# Reshaping a minibinder against an HNH endonuclease

The binder covers a patch of an HNH endonuclease from Hyphomicrobiales where a short helix, a strand and neighboring loops present a mix of hydrophobic side chains, charges and exposed backbone. It is a 69-residue minibinder, and its first helix makes most of the contact, with a little help from the second. Every structure and binding outcome here comes from computation, not from experiment.

Target sequence: MTQSLDEILEILREAINTRKQVTGMSNNYYREFCPHVLGRKGNAWHVHVWQFAGESERGGIPDWRCYDLANLYQLKLRDGDWQRGHTKGLGSQTCVKIIDTVVAPEFAAVIRSY

Starting binder: SEEEELEVLSRLRLYAAPIAGLIMELERAEQAGDPERFREVARELIEALRELEEYLEEVAEEEEEEEEQ

Predicted starting complex, target first:
């Protein structure tokens, strides 16, 4: 069954608010990620996520990714360790311009090593 | 515009988000008796505060320029 935009939004909101992992497809690559910021960029819905497993066209996992919700499907919530990523970049990221949902600050902080 | 104001407020929230987390990390380093980690987290916190300050200065300059038109 194809997930509607509203269903995708609710999955991502729940993942962010309750610190759950998400698995699913983005642009036909399988992804495992922790979403941190959900919102809009212009008329598009985007989610800024820490992708810690799965595939990407260019490699470089784990890393921050920007997914367009129009390209997301087969999303599922999963219990597991929350991946906080780096604290740098949240203010400078260009994926989301208008916030719908953002992870609580204490779950976003990661100290970068030297 | 209203959309531009929402974007500024969203950006401010995102610059501010790591500050609270870094303060919590300072508390953890203090409790662990780890002064080297405490100093490293403090440096990261200073950087996060500078990024927020720089953005606020940018916003203030843009509003000043609009008023002078």

Each step changes the running best and is compared with it.

1. Would swapping the starting design for the P18->I variant improve predicted binding? Yes, an improvement, and it becomes the running best. In the binder's first helix, P18 rests against target T87, whereas isoleucine meets L90. Binder L14 also trades target V37 and I99 for Q93. The gain plausibly comes from pairing hydrophobic side chains and removing a proline, which tends to distort helices.

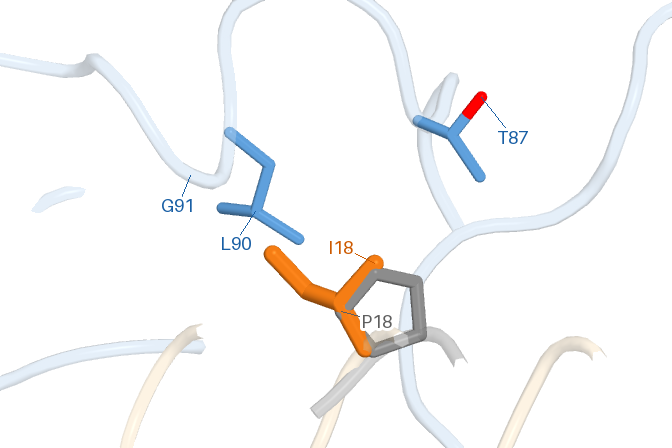
P18->I beside target T87, L90 and G91, with the old side chain gray, the new one orange and the target's residues blue. Throughout, dashed lines are the polar contacts of just the one model drawn; some don't hold up in repeat predictions, and the text doesn't count them.

2. Is I18->A harmful or helpful to the modelled complex? Harmful, so I18 stays. Alanine still reaches target L90, and binder L14 regains V37 and I99, but binder R11 loses its hydrogen bond to the backbone of Q93. Alanine suits helices well, so the size of isoleucine probably matters too.

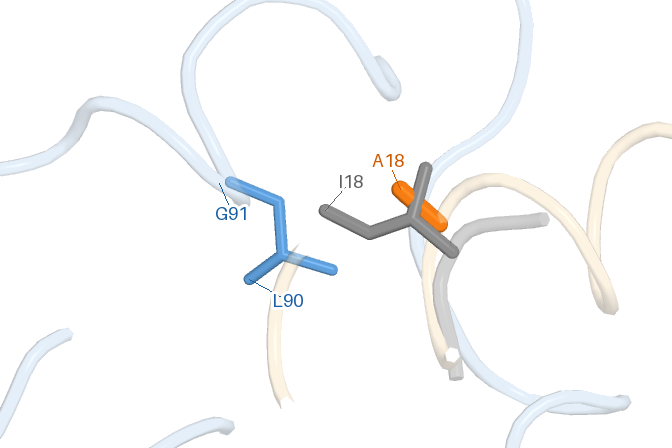
I18->A beside target L90 and G91.

3. What happens to predicted affinity when E25->S + E40->W is introduced? It holds steady, and neither change is kept. Serine gives up binder E25's salt bridge to target R84 and its contact with V110. On the second helix, tryptophan settles against target I111, which E40 only grazes. A loss and a gain may cancel, or both may be minor.

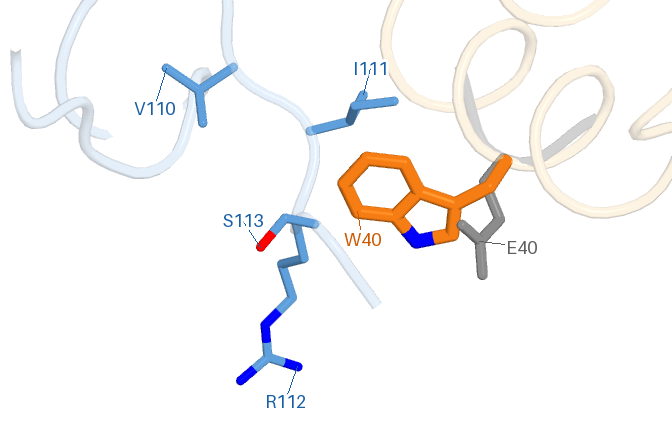
E40->W beside target V110, I111, R112 and S113.

4. Would S10->F be expected to raise or lower binding? Lower it, most likely by a lot, so S10 stays. This binder serine sits against target I98 and I99 and hydrogen-bonds to the backbone of I99. With phenylalanine, the complex can no longer be modelled reliably. The ring has no group to make that bond and is probably too large for the space.

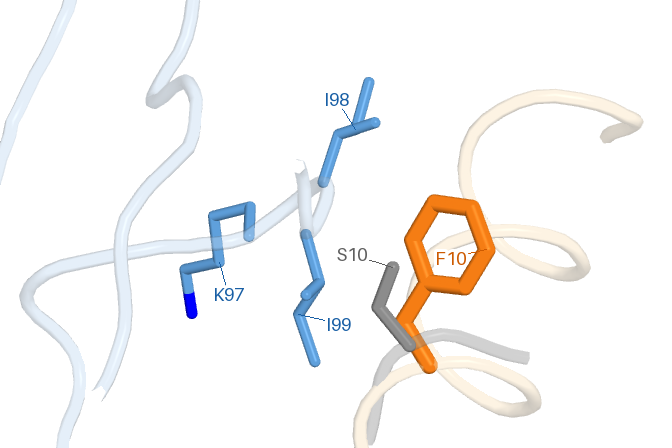
S10->F beside target K97, I98 and I99.

5. Is E3->W + I18->M bad news for predicted binding? Yes, and the pair is dropped. Binder E3 leans on target I98, but tryptophan hardly reaches it. Methionine spreads across target T87, L90 and G91, where isoleucine contacts L90. That wider reach does not bring a better result, though either change could be responsible for the decline.

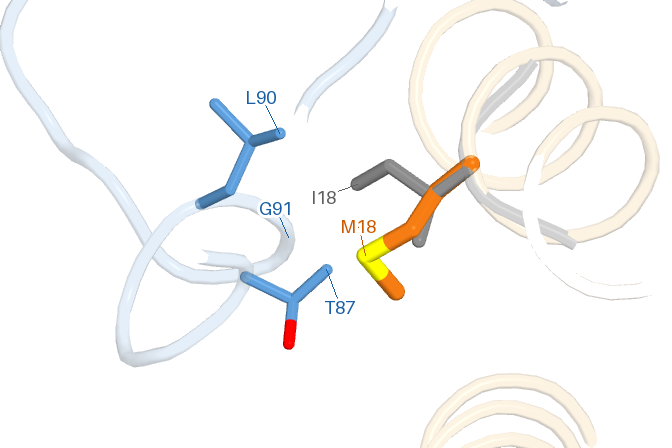
I18->M beside target T87, L90 and G91.

6. Would the L22->I variant improve on the running best? No, it is a predicted setback, and L22 stays. This first-helix leucine only brushes target T87, and isoleucine has no lasting contact with the target. So small a difference explains little; branching next to the backbone may suit the binder's own packing less well here.

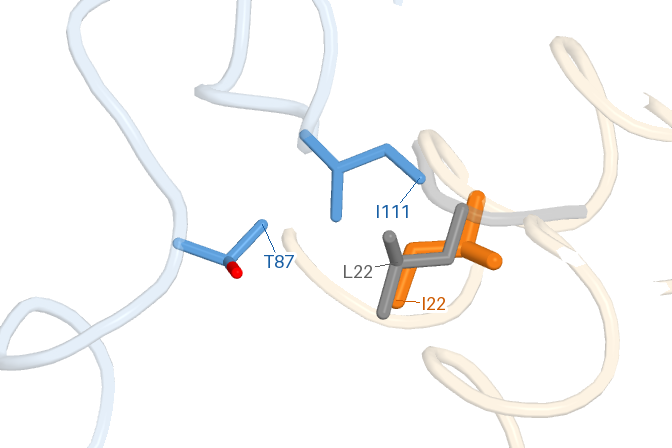
L22->I beside target T87 and I111.

7. Does E51->Q harm or help the modelled complex? Neither; it is roughly neutral and is not carried forward. On the binder's second helix, E51 skims target G91 and S92. Glutamine loses that touch, and binder Y15 loses its contact with G91. These contacts, and the charge at position 51, appear to contribute little.

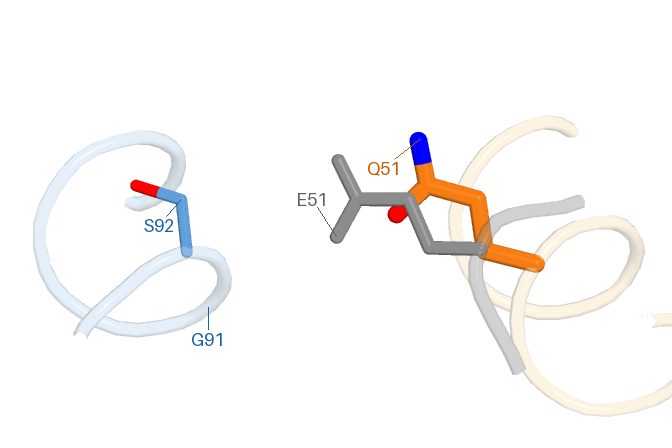
E51->Q beside target G91 and S92.

8. What happens to predicted affinity with E7->D? It falls sharply, so E7 stays. Binder E7 lies along target K97 and I98, while the aspartate variant yields no dependable model of the complex. The charge is the same, so the likelier causes are a side chain shorter by one carbon and aspartate's poorer fit in helices.

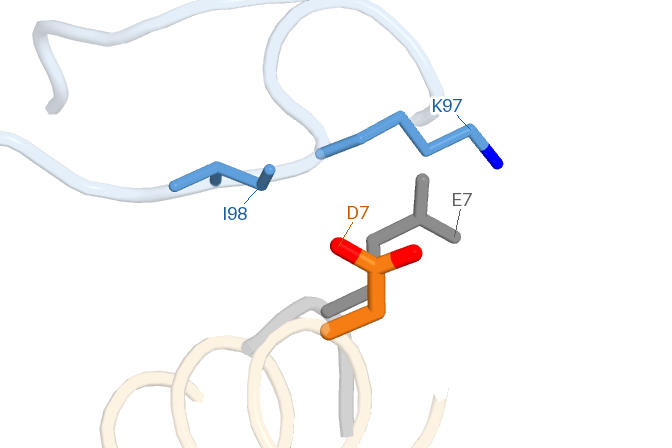
E7->D, with the variant laid onto the earlier design's pose, beside target K97 and I98.

9. Relative to the running best, would R13->Q + A20->L be expected to raise or lower binding? Raise it, most likely, and both changes join the running best. By now binder R13 has no consistent hold on the target, whereas glutamine lies against I99 and V102. Farther along the first helix, leucine keeps alanine's contact with target P105 and offers more hydrophobic surface. Either change, or both, could supply the gain.

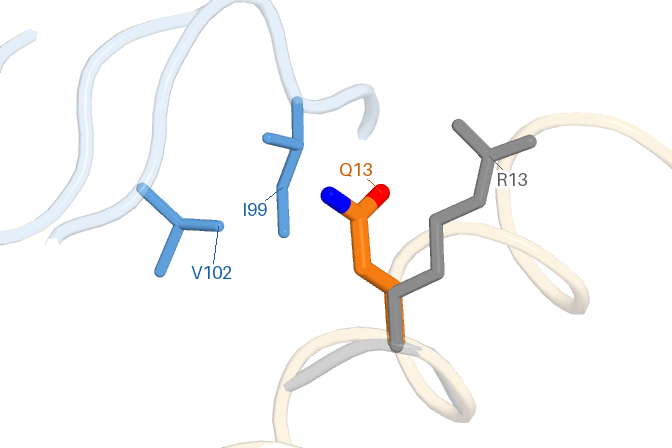
R13->Q beside target I99 and V102.

10. Is A17->V bad news for predicted binding? No, it's good news, and V17 is carried forward. Binder A17 just reaches target P105, while valine fits against both V102 and P105, probably filling a hydrophobic gap. Binder M24 also picks up P105, and binder R11 no longer sits near the like charge of target K97.

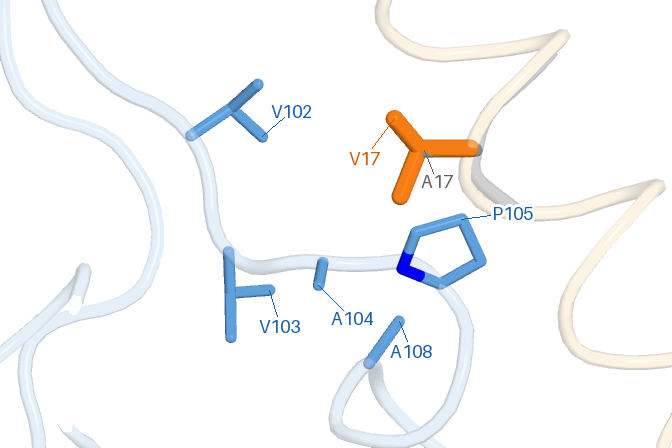
A17->V beside target V102, V103, A104, P105 and A108.

11. Would swapping in S10->I improve predicted binding? No, it is a large setback, and serine remains. Isoleucine still touches target I98 and I99, but the backbone hydrogen bond is gone. Binder L6 also loses I98, and binder E7 loses both K97 and I98. The added bulk seems to lift this end of the helix off the strand.

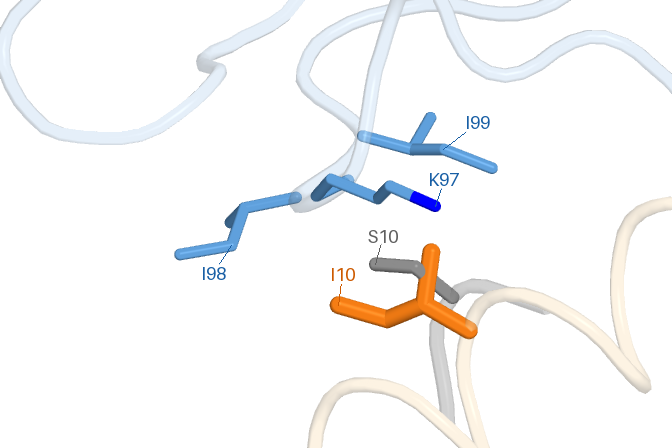
S10->I beside target K97, I98 and I99.

12. Is R37->N harmful or helpful in the prediction? Neither, and the running best stands. Binder R37, on the second helix, has only a glancing contact with target I111, and the shorter asparagine falls out of reach. The interface apparently depends little on this arginine.

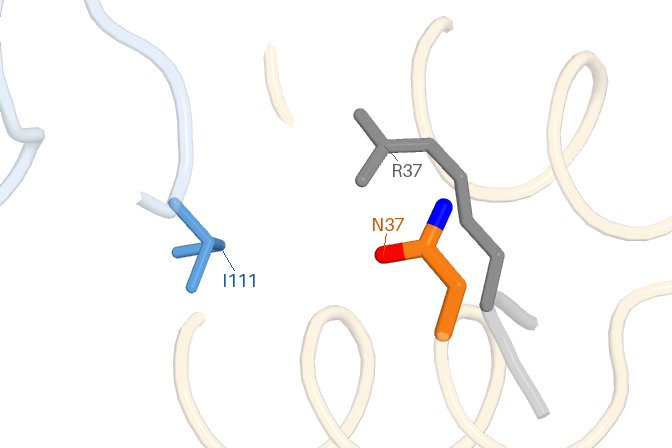
R37->N beside target I111.

13. What happens to computed affinity when E7->K is introduced? It holds steady, and E7 is retained. Lysine lies along target K97 and I98 just as glutamate does, despite the reversed charge. Together with the aspartate result, this suggests that binder position 7 needs a long, helix-friendly side chain more than a particular charge.

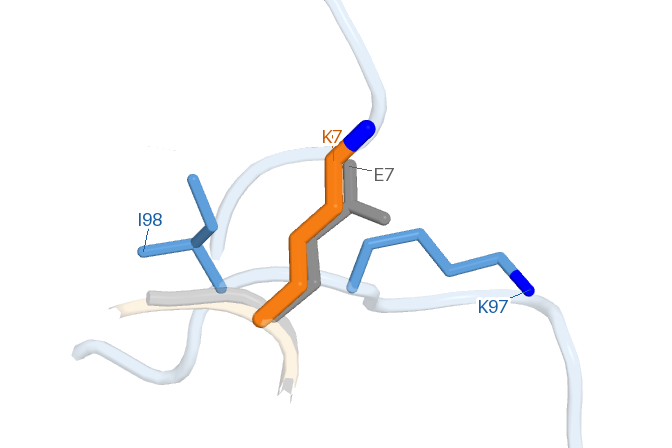
E7->K beside target K97 and I98.

14. Would L6->F be expected to raise or lower binding? Neither; it would likely leave binding unchanged, so L6 stays. Near the start of the binder's first helix, both side chains rest on target I98. There seems to be room for a ring, but no reward for it.

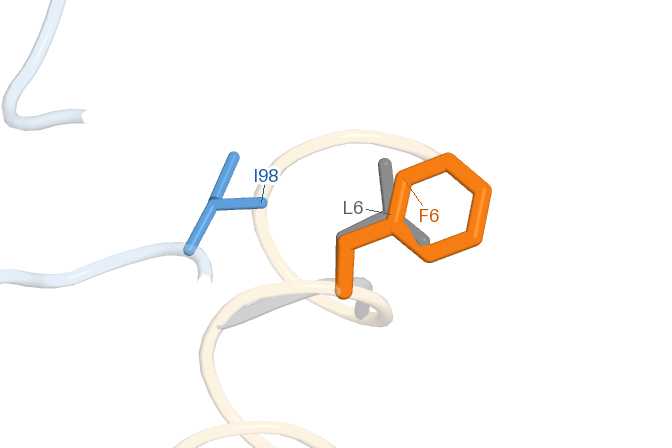
L6->F beside target I98.

15. Is S10->D bad news for predicted binding? Yes, and it is set aside. Aspartate keeps a hydrogen bond to the backbone of target I99 but loses I98. Binder L6 also loses I98, binder Q13 loses V102, and binder R11 again approaches the positive K97. The penalty is milder than with phenylalanine or isoleucine, which suggests that a hydrogen bond helps but that serine's small, uncharged side chain fits best.

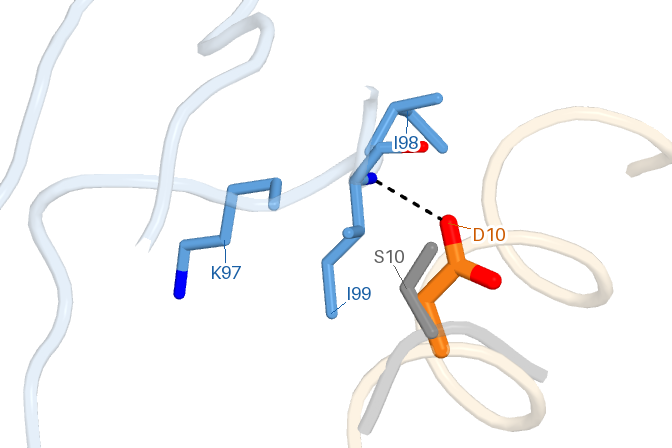
S10->D beside target K97, I98 and I99.

16. Would the L6->I + E7->H variant improve on the running best? No, it is a predicted setback, and neither change is kept. Isoleucine preserves binder L6's contact with target I98, while histidine keeps K97 but loses I98. That fits a need for reach at position 7, although the isoleucine could also be to blame.

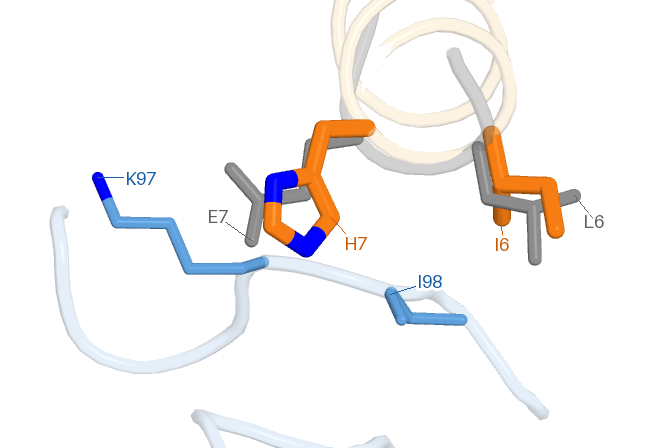
L6->I + E7->H beside target K97 and I98.

The best design overall carries P18->I, R13->Q + A20->L, and A17->V. Its interface is modelled with confidence, and it is predicted to bind far better than the starting design.

Final binder: SEEEELEVLSRLQLYAVIILGLIMELERAEQAGDPERFREVARELIEALRELEEYLEEVAEEEEEEEEQ

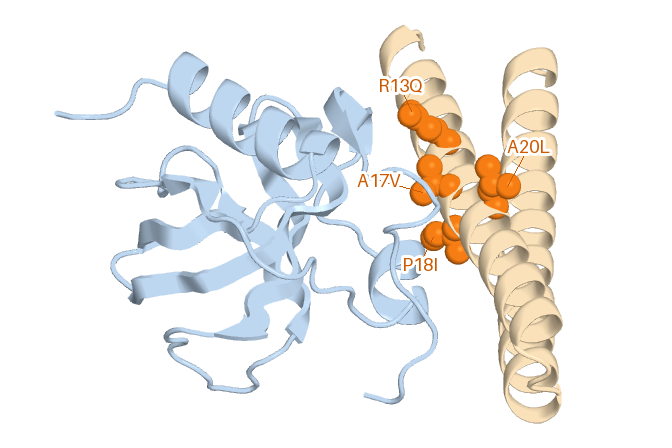
The final complex, with the target pale blue, the binder pale orange and the side chains that differ from the start as orange spheres.

The predictions favor a binder whose first helix lies close along the target's K97 to I99 strand. Binder position 10 wants serine, small and able to hydrogen-bond to the I99 backbone; phenylalanine, isoleucine and aspartate are all disfavored. Position 7 does best with a long side chain across K97 and I98, either glutamate or lysine, and aspartate is one to avoid. Position 6 accepts leucine or phenylalanine against I98.

Along the middle of that helix, the predictions favor medium-sized hydrophobic residues: isoleucine at 18 against target L90, rather than proline or alanine, and valine at 17 against V102 and P105. Q13 and L20 are favored as a pair on the I99 to P105 stretch, and position 22 prefers leucine to isoleucine. Binder R11's hydrogen bonds to the backbone of G91 and Q93, and L14's contacts with L90 and Q93, complete the modelled core, though neither residue is varied here. On the second helix, positions 37 and 51 appear to matter little.